# Reading a nanobody's interface with a ubiquitin-like domain

The surface this nanobody covers runs from the target's N-terminus, across exposed strands and loops, to the side of a helix. The target is a ubiquitin-like domain-containing protein from Rummeliibacillus. All structures and binding effects here are computed, and none has been measured.

Target sequence: MNHKRVTIDFMQSGGGNYDIAISQKMTVKQLLQSLAASLHTSIDLNSVIKLPLKQKTMMPEDRFMDYSISNGELLVVYSEQDKKGES

Starting nanobody: QVQLVESGGGLVQAGDSLRLSCAASGRSISNYGMGWFRQALGKEREFVAVISSSGGSTYYTDSVKGRFTISRDNAKNTVYLQMNSLKPEDTAVYYCARGQIIRAGPYPIFLLVPYWGQGTQVTVSS

A model of the two together, with the target as the first chain:
């Protein structure tokens, strides 16, 4: 397993931050689906993930392995509405 | 509040065994998954092993499969890591962590609860 330890941040939708270990083989959508179920919260599964440290944006079908995710990476979640209005 | 105290580290030779313990206090760990992580000098903290709250599911990083065994004793509020056939690349500070194991298709996610302890140093000489 090639799990990376990262922080996922839902602050743009009024949620919290979580420290997680994830497989780099996962897609954004797979991660969000699993977290929505486990955290008992509504997450827009079409959300994107911004990587501020790399200045990149991951789309729902993108795999973390294609973005060279590091331990300590910050994953900022934006819904479709939020991704249009945020810098 | 839970406090996690790792112990059992030491200096050993390649091929030796060690057993690490993680004693939890303040709160029961019986409803949480537990995991071990390690940090070698100059490297990022990395996943080693996790165990579900019941002990029914375990997951290991590939480099330790078949050599390391995670276990738990909920009555003693303690998690163990049995490390056999130790190699120099296993040298690191070892930390335990509390959290949840979440299945994402074929891939487990470990959702960590905050706070790391001091860890316990394992040094494996060649």
């Amino acid at each position: 397993m090639n799990h990376k330890r990262v922080t996922i941040d839902f602050m743009q939708s009024g949620g919290g931050n979580y420290d997680i270990a994830i497989s780099q083989k996962m897609t954004v959508k797979q991660l969000l689906q699993s977290l929505a179920a486990s955290l008992h919260t509504s997450i827009d599964l079409n959300s994107v993930i911004k990587l501020p440290l790399k200045q990149k944006t991951m789309m729902p079908e993108d795999r973390f392995m294609d973005y060279s995710i590091s331990n300590g990476e910050l994953l900022v979640v934006y819904s479709e509405q939020d991704k249009k209005g945020e810098s | 509040q839970v406090q996690l105290v790792e112990s059992g580290g030491g200096l050993v030779q390649a091929g030796d065994s060690l057993r690490l313990s993680c004693a939890a206090s303040g709160r029961s760990i019986s409803n949480y998954g537990m995991g071990w992580f390690r940090q070698a000098l100059g490297k990022e903290r990395e996943f080693v092993a996790v165990i579900s709250s019941s002990g029914g599911s375990t997951y290991y990083t590939d480099s330790v499969k078949g050599r390391f065994t995670i276990s738990r004793d909920n009555a003693k509020n303690t998690v163990y890591l049995q490390m056999n056939s130790l190699k120099p690349e296993d040298t690191a500070v070892y930390y335990c962590a509390r959290g949840q194991i979440i299945r994402a298709g074929p891939y487990p996610i470990f959702l960590l609860v905050p706070y790391w302890g001091q860890g316990t140093q394992v040094t494996v000489s060649s």

Numbering is sequential along each chain, without an antibody scheme. The nanobody's third binding loop, CDR3, pairs its backbone with target D19 and A21, while CDR2 and the framework meet the target's N-terminal stretch. Each trial makes swaps in the template, the best design so far, and is judged against it. Swaps lie in CDR3 unless noted.

## Trial 1: V113S

Would V113S help or hurt the interaction with the target? The prediction is that it helps. Neither valine nor the smaller, polar serine touches the target steadily, so contacts do not explain the gain. S113 joins the template.

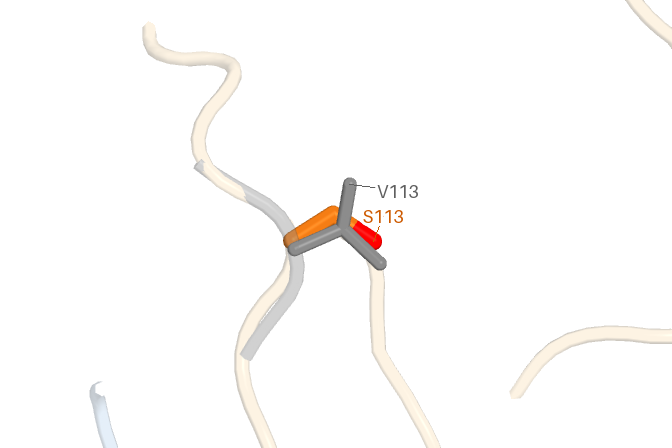
V113S has no target residue close enough to draw; close-ups show old side chains gray, new ones orange and target residues blue. Here and below, any dashes link polar atoms that lie close in one sampled model; only those that persist from model to model count as bonds in the text.

## Trial 2: Y107L

Does Y107L make the binder less sticky? Yes, it is predicted to be less sticky. Leucine keeps tyrosine's contacts with target S23, K25 and M26, but may cover this loop less well than a flat ring. Elsewhere, binder F110 and D62 gain contacts while I102 and L111 each lose one. Y107 stays.

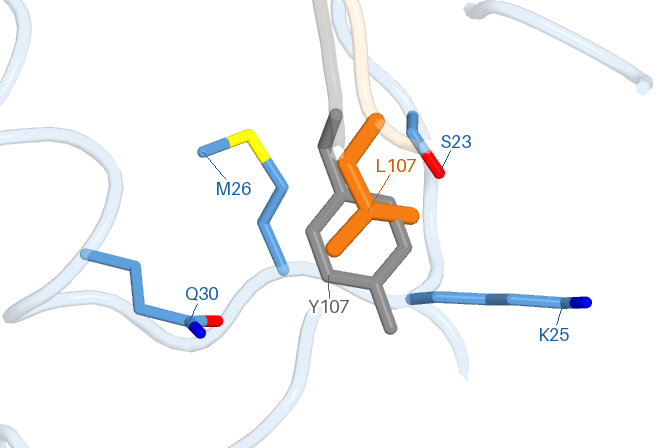
Y107L beside target S23, K25, M26 and Q30.

## Trial 3: I102V and F110I

Is I102V with F110I a gain-of-affinity pair? No, predicted affinity falls sharply. The shorter valine still meets target S34 and S38 on the helix. Isoleucine keeps the backbone bond to target A21 and also rests against it, while binder F37 and L111 lose contacts. Both side chains shrink, which may loosen the fit, but neither can be blamed alone.

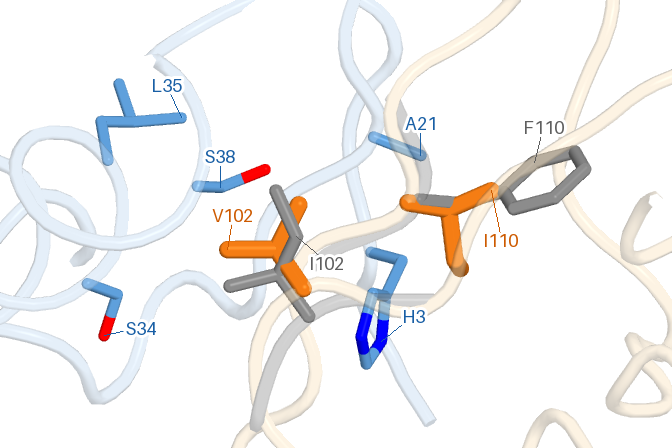
I102V and F110I with target H3, A21, S34, L35 and S38.

## Trial 4: Q100K

Is Q100K harmful or helpful? Neither, according to the prediction. Glutamine only grazes target S38 in the template, whereas lysine hydrogen-bonds to it. Such a bond may gain little over bonding to water, and Q100 is kept.

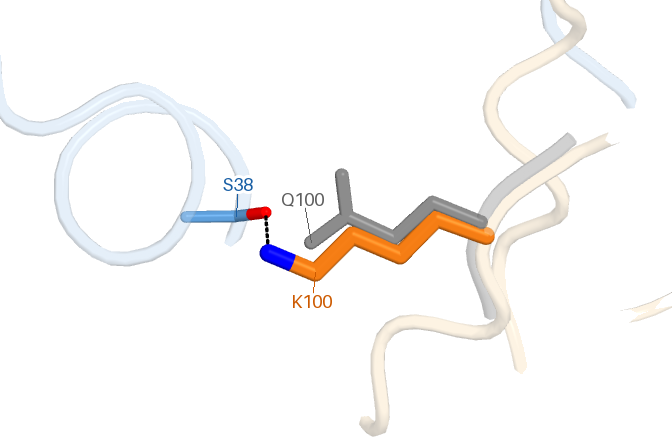
Q100K beside target S38.

## Trial 5: R103L

Would R103L strengthen or weaken binding? It weakens it in the model. Arginine brushes target S34, and leucine has no lasting contact. Binder I109 picks up target L35, while L111 loses target I20. A greasy side chain with nothing to cover may be a poor choice here.

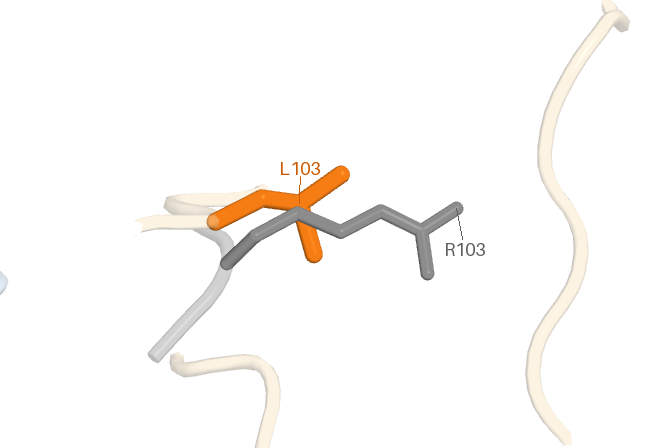
R103L, with no target residue near enough to draw.

## Trial 6: I102N

With I102N, does the binder lose some of its grip? Yes, it is predicted to lose a great deal. Isoleucine lies against target S34 and S38, but with asparagine the complex cannot be modelled reliably. Although serines are polar, this spot on the helix seems to favor a nonpolar partner.

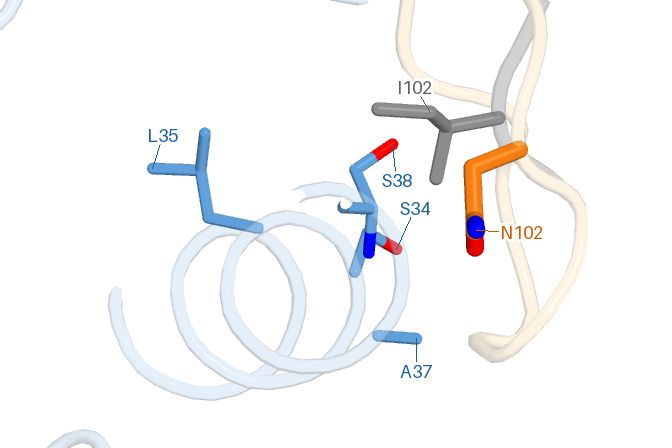
I102N near target S34, L35, A37 and S38.

## Trial 7: I102P

Does I102P raise affinity? No, computed affinity drops steeply. No dependable binding arrangement emerges, so the new contacts are unknown. Proline lacks isoleucine's reach toward target S34 and S38 and constrains the backbone, and either could matter.

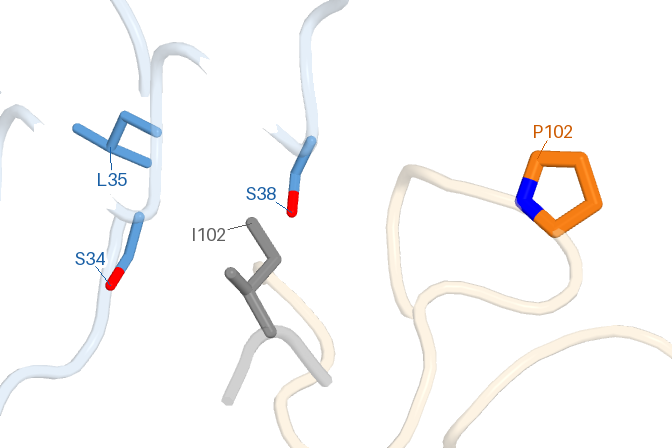
I102P, laid onto the earlier design's pose, with target S34, L35 and S38.

## Trial 8: Y107H

Is Y107H a help or a hindrance? A large hindrance, the model suggests. Histidine still touches target S23 and K25 and adds a hydrogen bond to S23, but loses tyrosine's contact with M26. The new bond apparently cannot replace a larger ring lying against methionine.

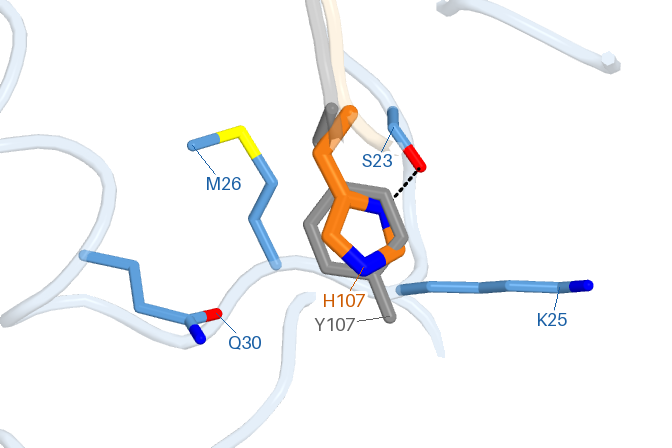
Y107H with target S23, K25, M26 and Q30.

## Trial 9: Y107S and I109L

Would Y107S with I109L help or hurt? The pair is predicted to hurt badly. In the template, Y107 covers the target loop and I109 nestles among hydrophobic target I20, I22, M26 and L31. The variant cannot be placed with confidence. Losing the ring is a plausible cause, given the earlier swaps at 107, but the two effects are not separated.

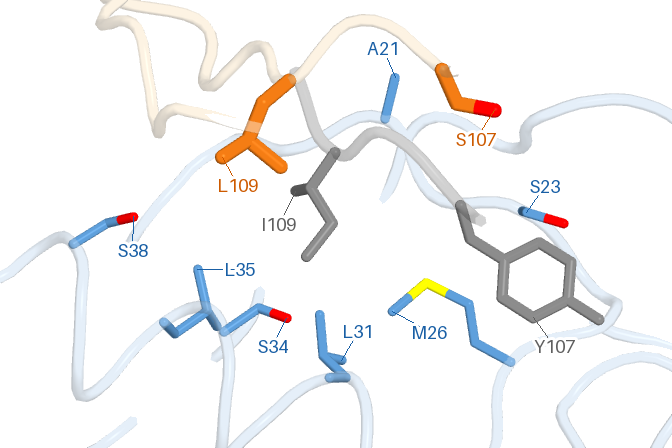
Y107S and I109L, laid onto the earlier design's pose, with target residues including S23, M26 and L31.

## Trial 10: P108L and I109L

Do P108L and I109L together make the binder less sticky? No, it is modelled as about equally sticky. L109 reaches the same four target residues as isoleucine. L108 keeps its backbone bond to target H3 but no longer nests against it, and the backbone of binder R45 gains a bond to target R5. Leucine thus seems acceptable at 109, at least in this pairing. The template stands.

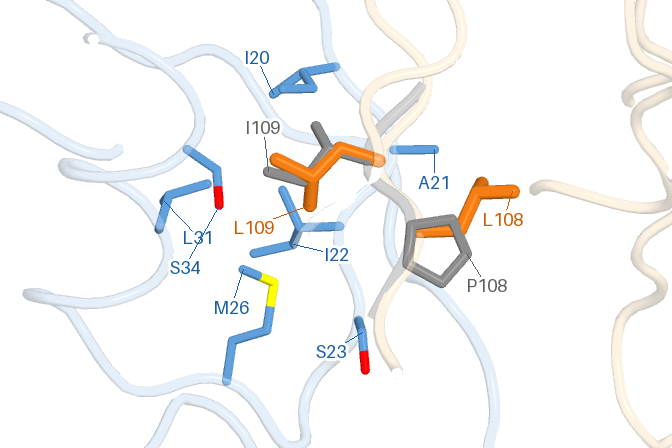
P108L and I109L with target residues including I20, I22, M26 and L31.

## Trial 11: L111W

Is L111W a gain-of-affinity swap? No, it greatly reduces predicted affinity. Leucine sits against Y18 and I20 on the target strand, while the tryptophan variant has no trustworthy placement. The bulky double ring may not fit between strand and helix.

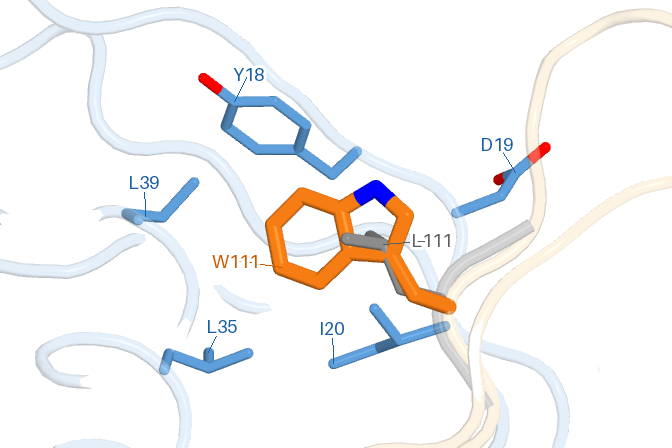
L111W near target Y18, D19, I20, L35 and L39.

## Trial 12: R103E and L112I

Is R103E with L112I harmful or helpful? Helpful, by the prediction. Glutamate gives up arginine's faint touch on target S34. I112 keeps leucine's contacts with target R5 and D19, including the backbone bond to D19, and adds I20. Binder F37, P108 and L111 each lose a contact.

Isoleucine's branched shape suits strands and may steady the pairing, though the charge reversal could also contribute. Both swaps enter the template.

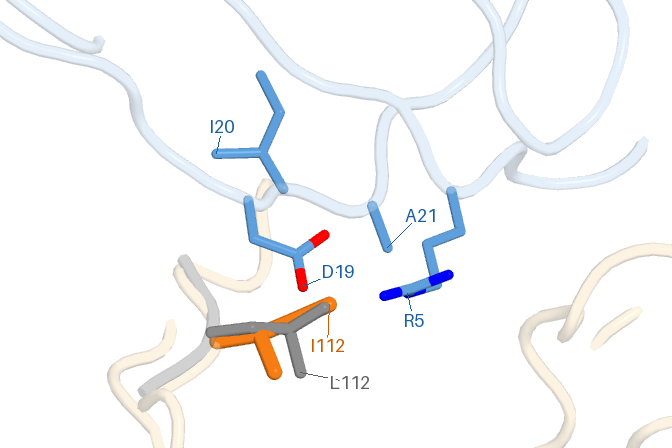
L112I with target R5, D19, I20 and A21.

## Trial 13: I112R

Would I112R help or hurt the interaction? It hurts greatly in the model. Arginine keeps the backbone bond and forms a salt bridge with target D19, but loses isoleucine's contacts with target R5 and I20. Smaller shifts occur elsewhere. Lost nonpolar packing and a positive charge near R5 may outweigh the bridge.

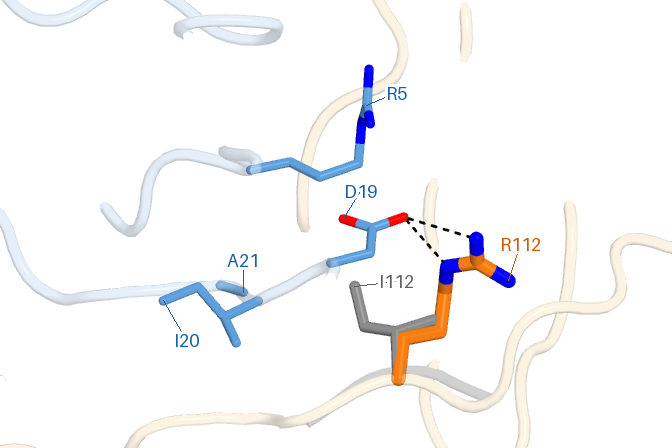
I112R with target R5, D19, I20 and A21.

## Trial 14: G99L

Does G99L leave the binder less sticky? No, it is predicted to become stickier. Neither residue has a steady target contact, but binder P108 and F110 now rest on target H3, and F110 on A21 too. Binder T61 and D62 lose bonds to target N2. Leucine may act indirectly, supporting the loop where flexible glycine could not. L99 is carried forward.

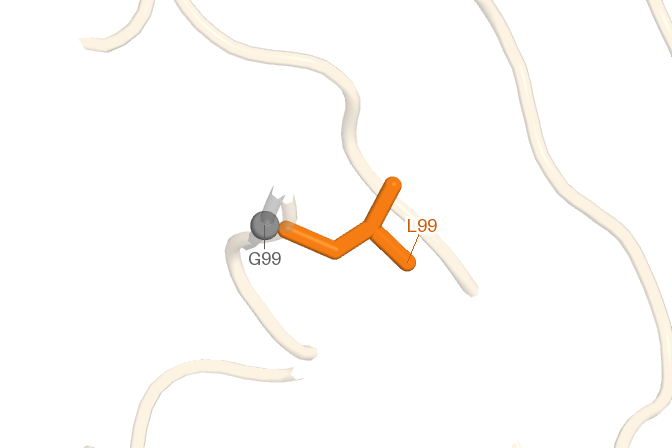
G99L, with no target residue close enough to show.

## Trial 15: A104Y

Does A104Y improve affinity? No, computed affinity is essentially unchanged. Tyrosine keeps alanine's contact with target S34 and extends to A37. There seems to be room along the helix but little reward for filling it, and A104 remains.

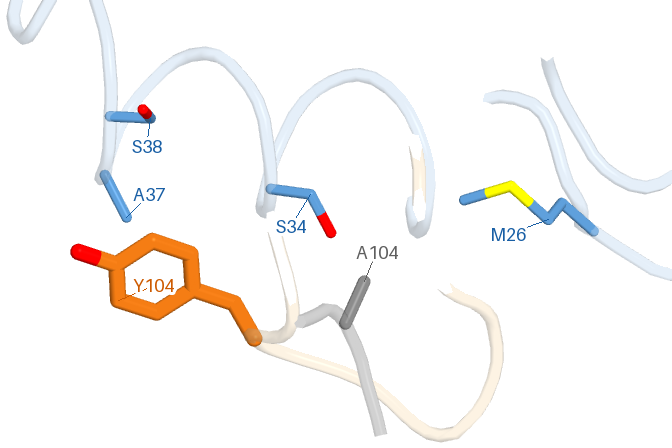
A104Y near target M26, S34, A37 and S38.

## Trial 16: L111I

Is L111I harmful or helpful? Apparently neither, in the model. Leucine touches target Y18 in this template, whereas isoleucine touches I20 and L39. One hydrophobic contact seems to substitute for another at this size, and L111 stays.

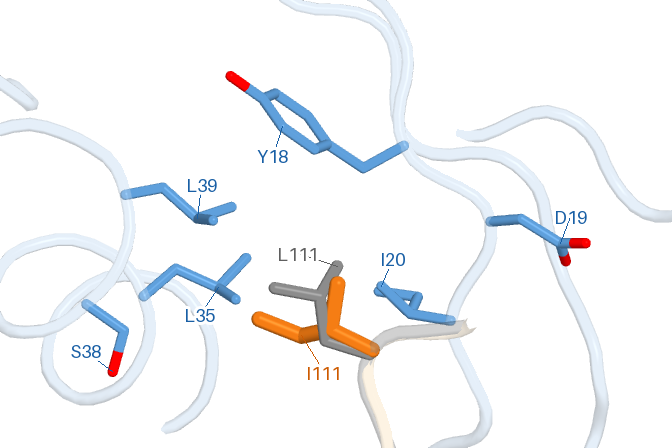
L111I with target residues including Y18, I20 and L39.

## Trial 17: Y107R

Would Y107R tighten or loosen binding? It is expected to loosen it greatly. Arginine only skims target S23 and abandons tyrosine's contacts with K25 and M26. It lacks the aromatic ring, and its charge may be unwelcome beside K25.

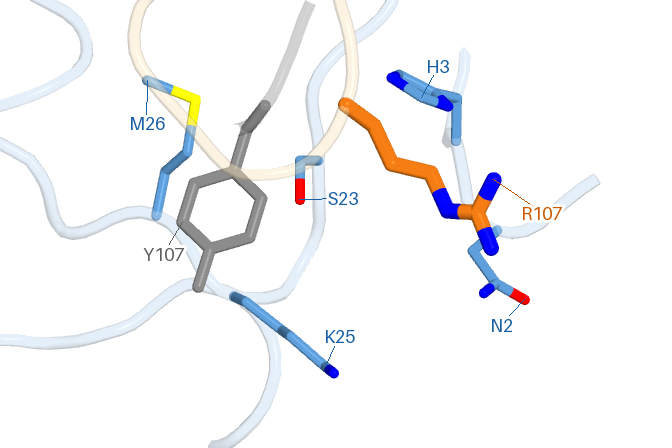
Y107R with target N2, H3, S23, K25 and M26.

## Trial 18: Y59V and F110K

With Y59V and F110K, does the binder become less sticky? Yes, far less by the prediction. In the template, Y59 of CDR2 leans on target M1, and F110 covers target H3 and A21. Removing both rings leaves no reliable model of the complex. Lysine may sit poorly near target R5, but the loss cannot be assigned to either swap.

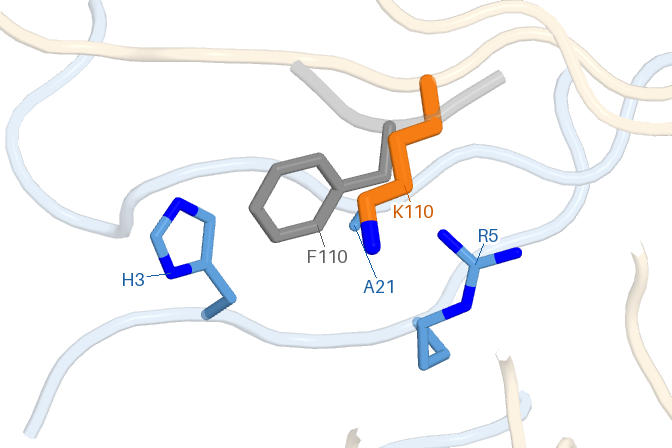
F110K near target H3, R5 and A21.

## Trial 19: I102F

Is I102F a gain-of-affinity swap? No, modelled affinity falls a long way. Phenylalanine keeps target S38 but loses S34, and binder D62 loses a backbone bond to target M1. Being hydrophobic is apparently not enough here, and shape seems to count too.

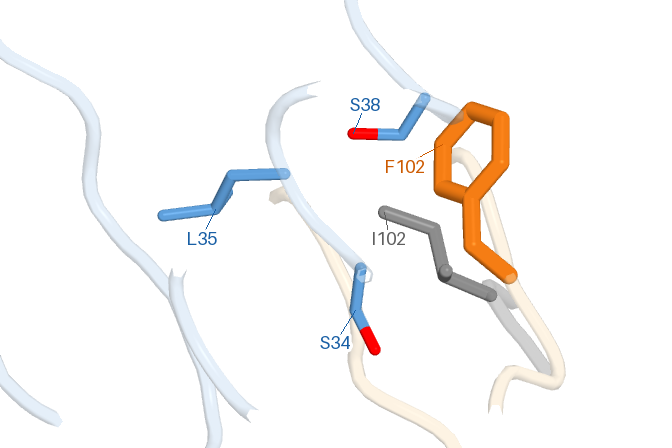
I102F beside target S34, L35 and S38.

## The final design

The best design comes from trial 14 and carries G99L, R103E, L112I and V113S. It is predicted to bind far better than the starting nanobody, with a confidently modelled interface.

Final nanobody: QVQLVESGGGLVQAGDSLRLSCAASGRSISNYGMGWFRQALGKEREFVAVISSSGGSTYYTDSVKGRFTISRDNAKNTVYLQMNSLKPEDTAVYYCARLQIIEAGPYPIFLISPYWGQGTQVTVSS

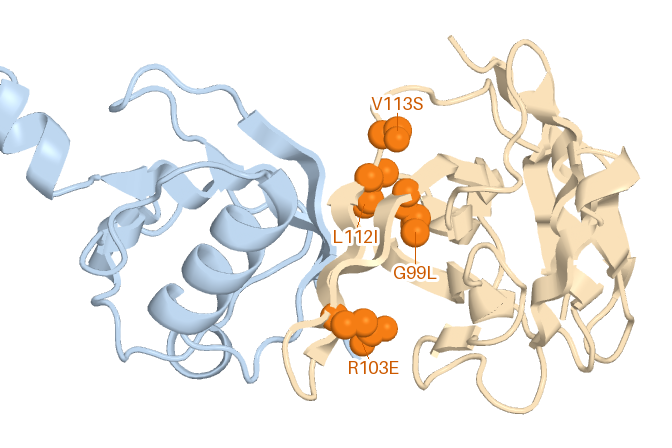
The whole final complex, with the target pale blue, the binder pale orange and side chains that differ from the start as orange spheres.

## What this target wants

The predictions favor a CDR3 that pairs its backbone with the target strand through binder positions 110 and 112, flanked by well-fitted nonpolar side chains. They favor isoleucine at 102 against target S34 and S38, and tyrosine at 107 over target S23, K25 and M26. Medium aliphatic residues suit binder 109, 111 and 112. Binder F110 and Y59 are worth retaining, though neither was tested alone.

Away from direct contact, the models favor leucine at 99 and serine at 113, and glutamate at 103 when paired with I112. The swaps tried at 100 and 104 make little predicted difference.

The predictions argue against polar, rigid or aromatic replacements at 102, tryptophan at 111, leucine at 103, and arginine at 107 or 112. Above all, they discourage trading close packing for a new hydrogen bond or salt bridge.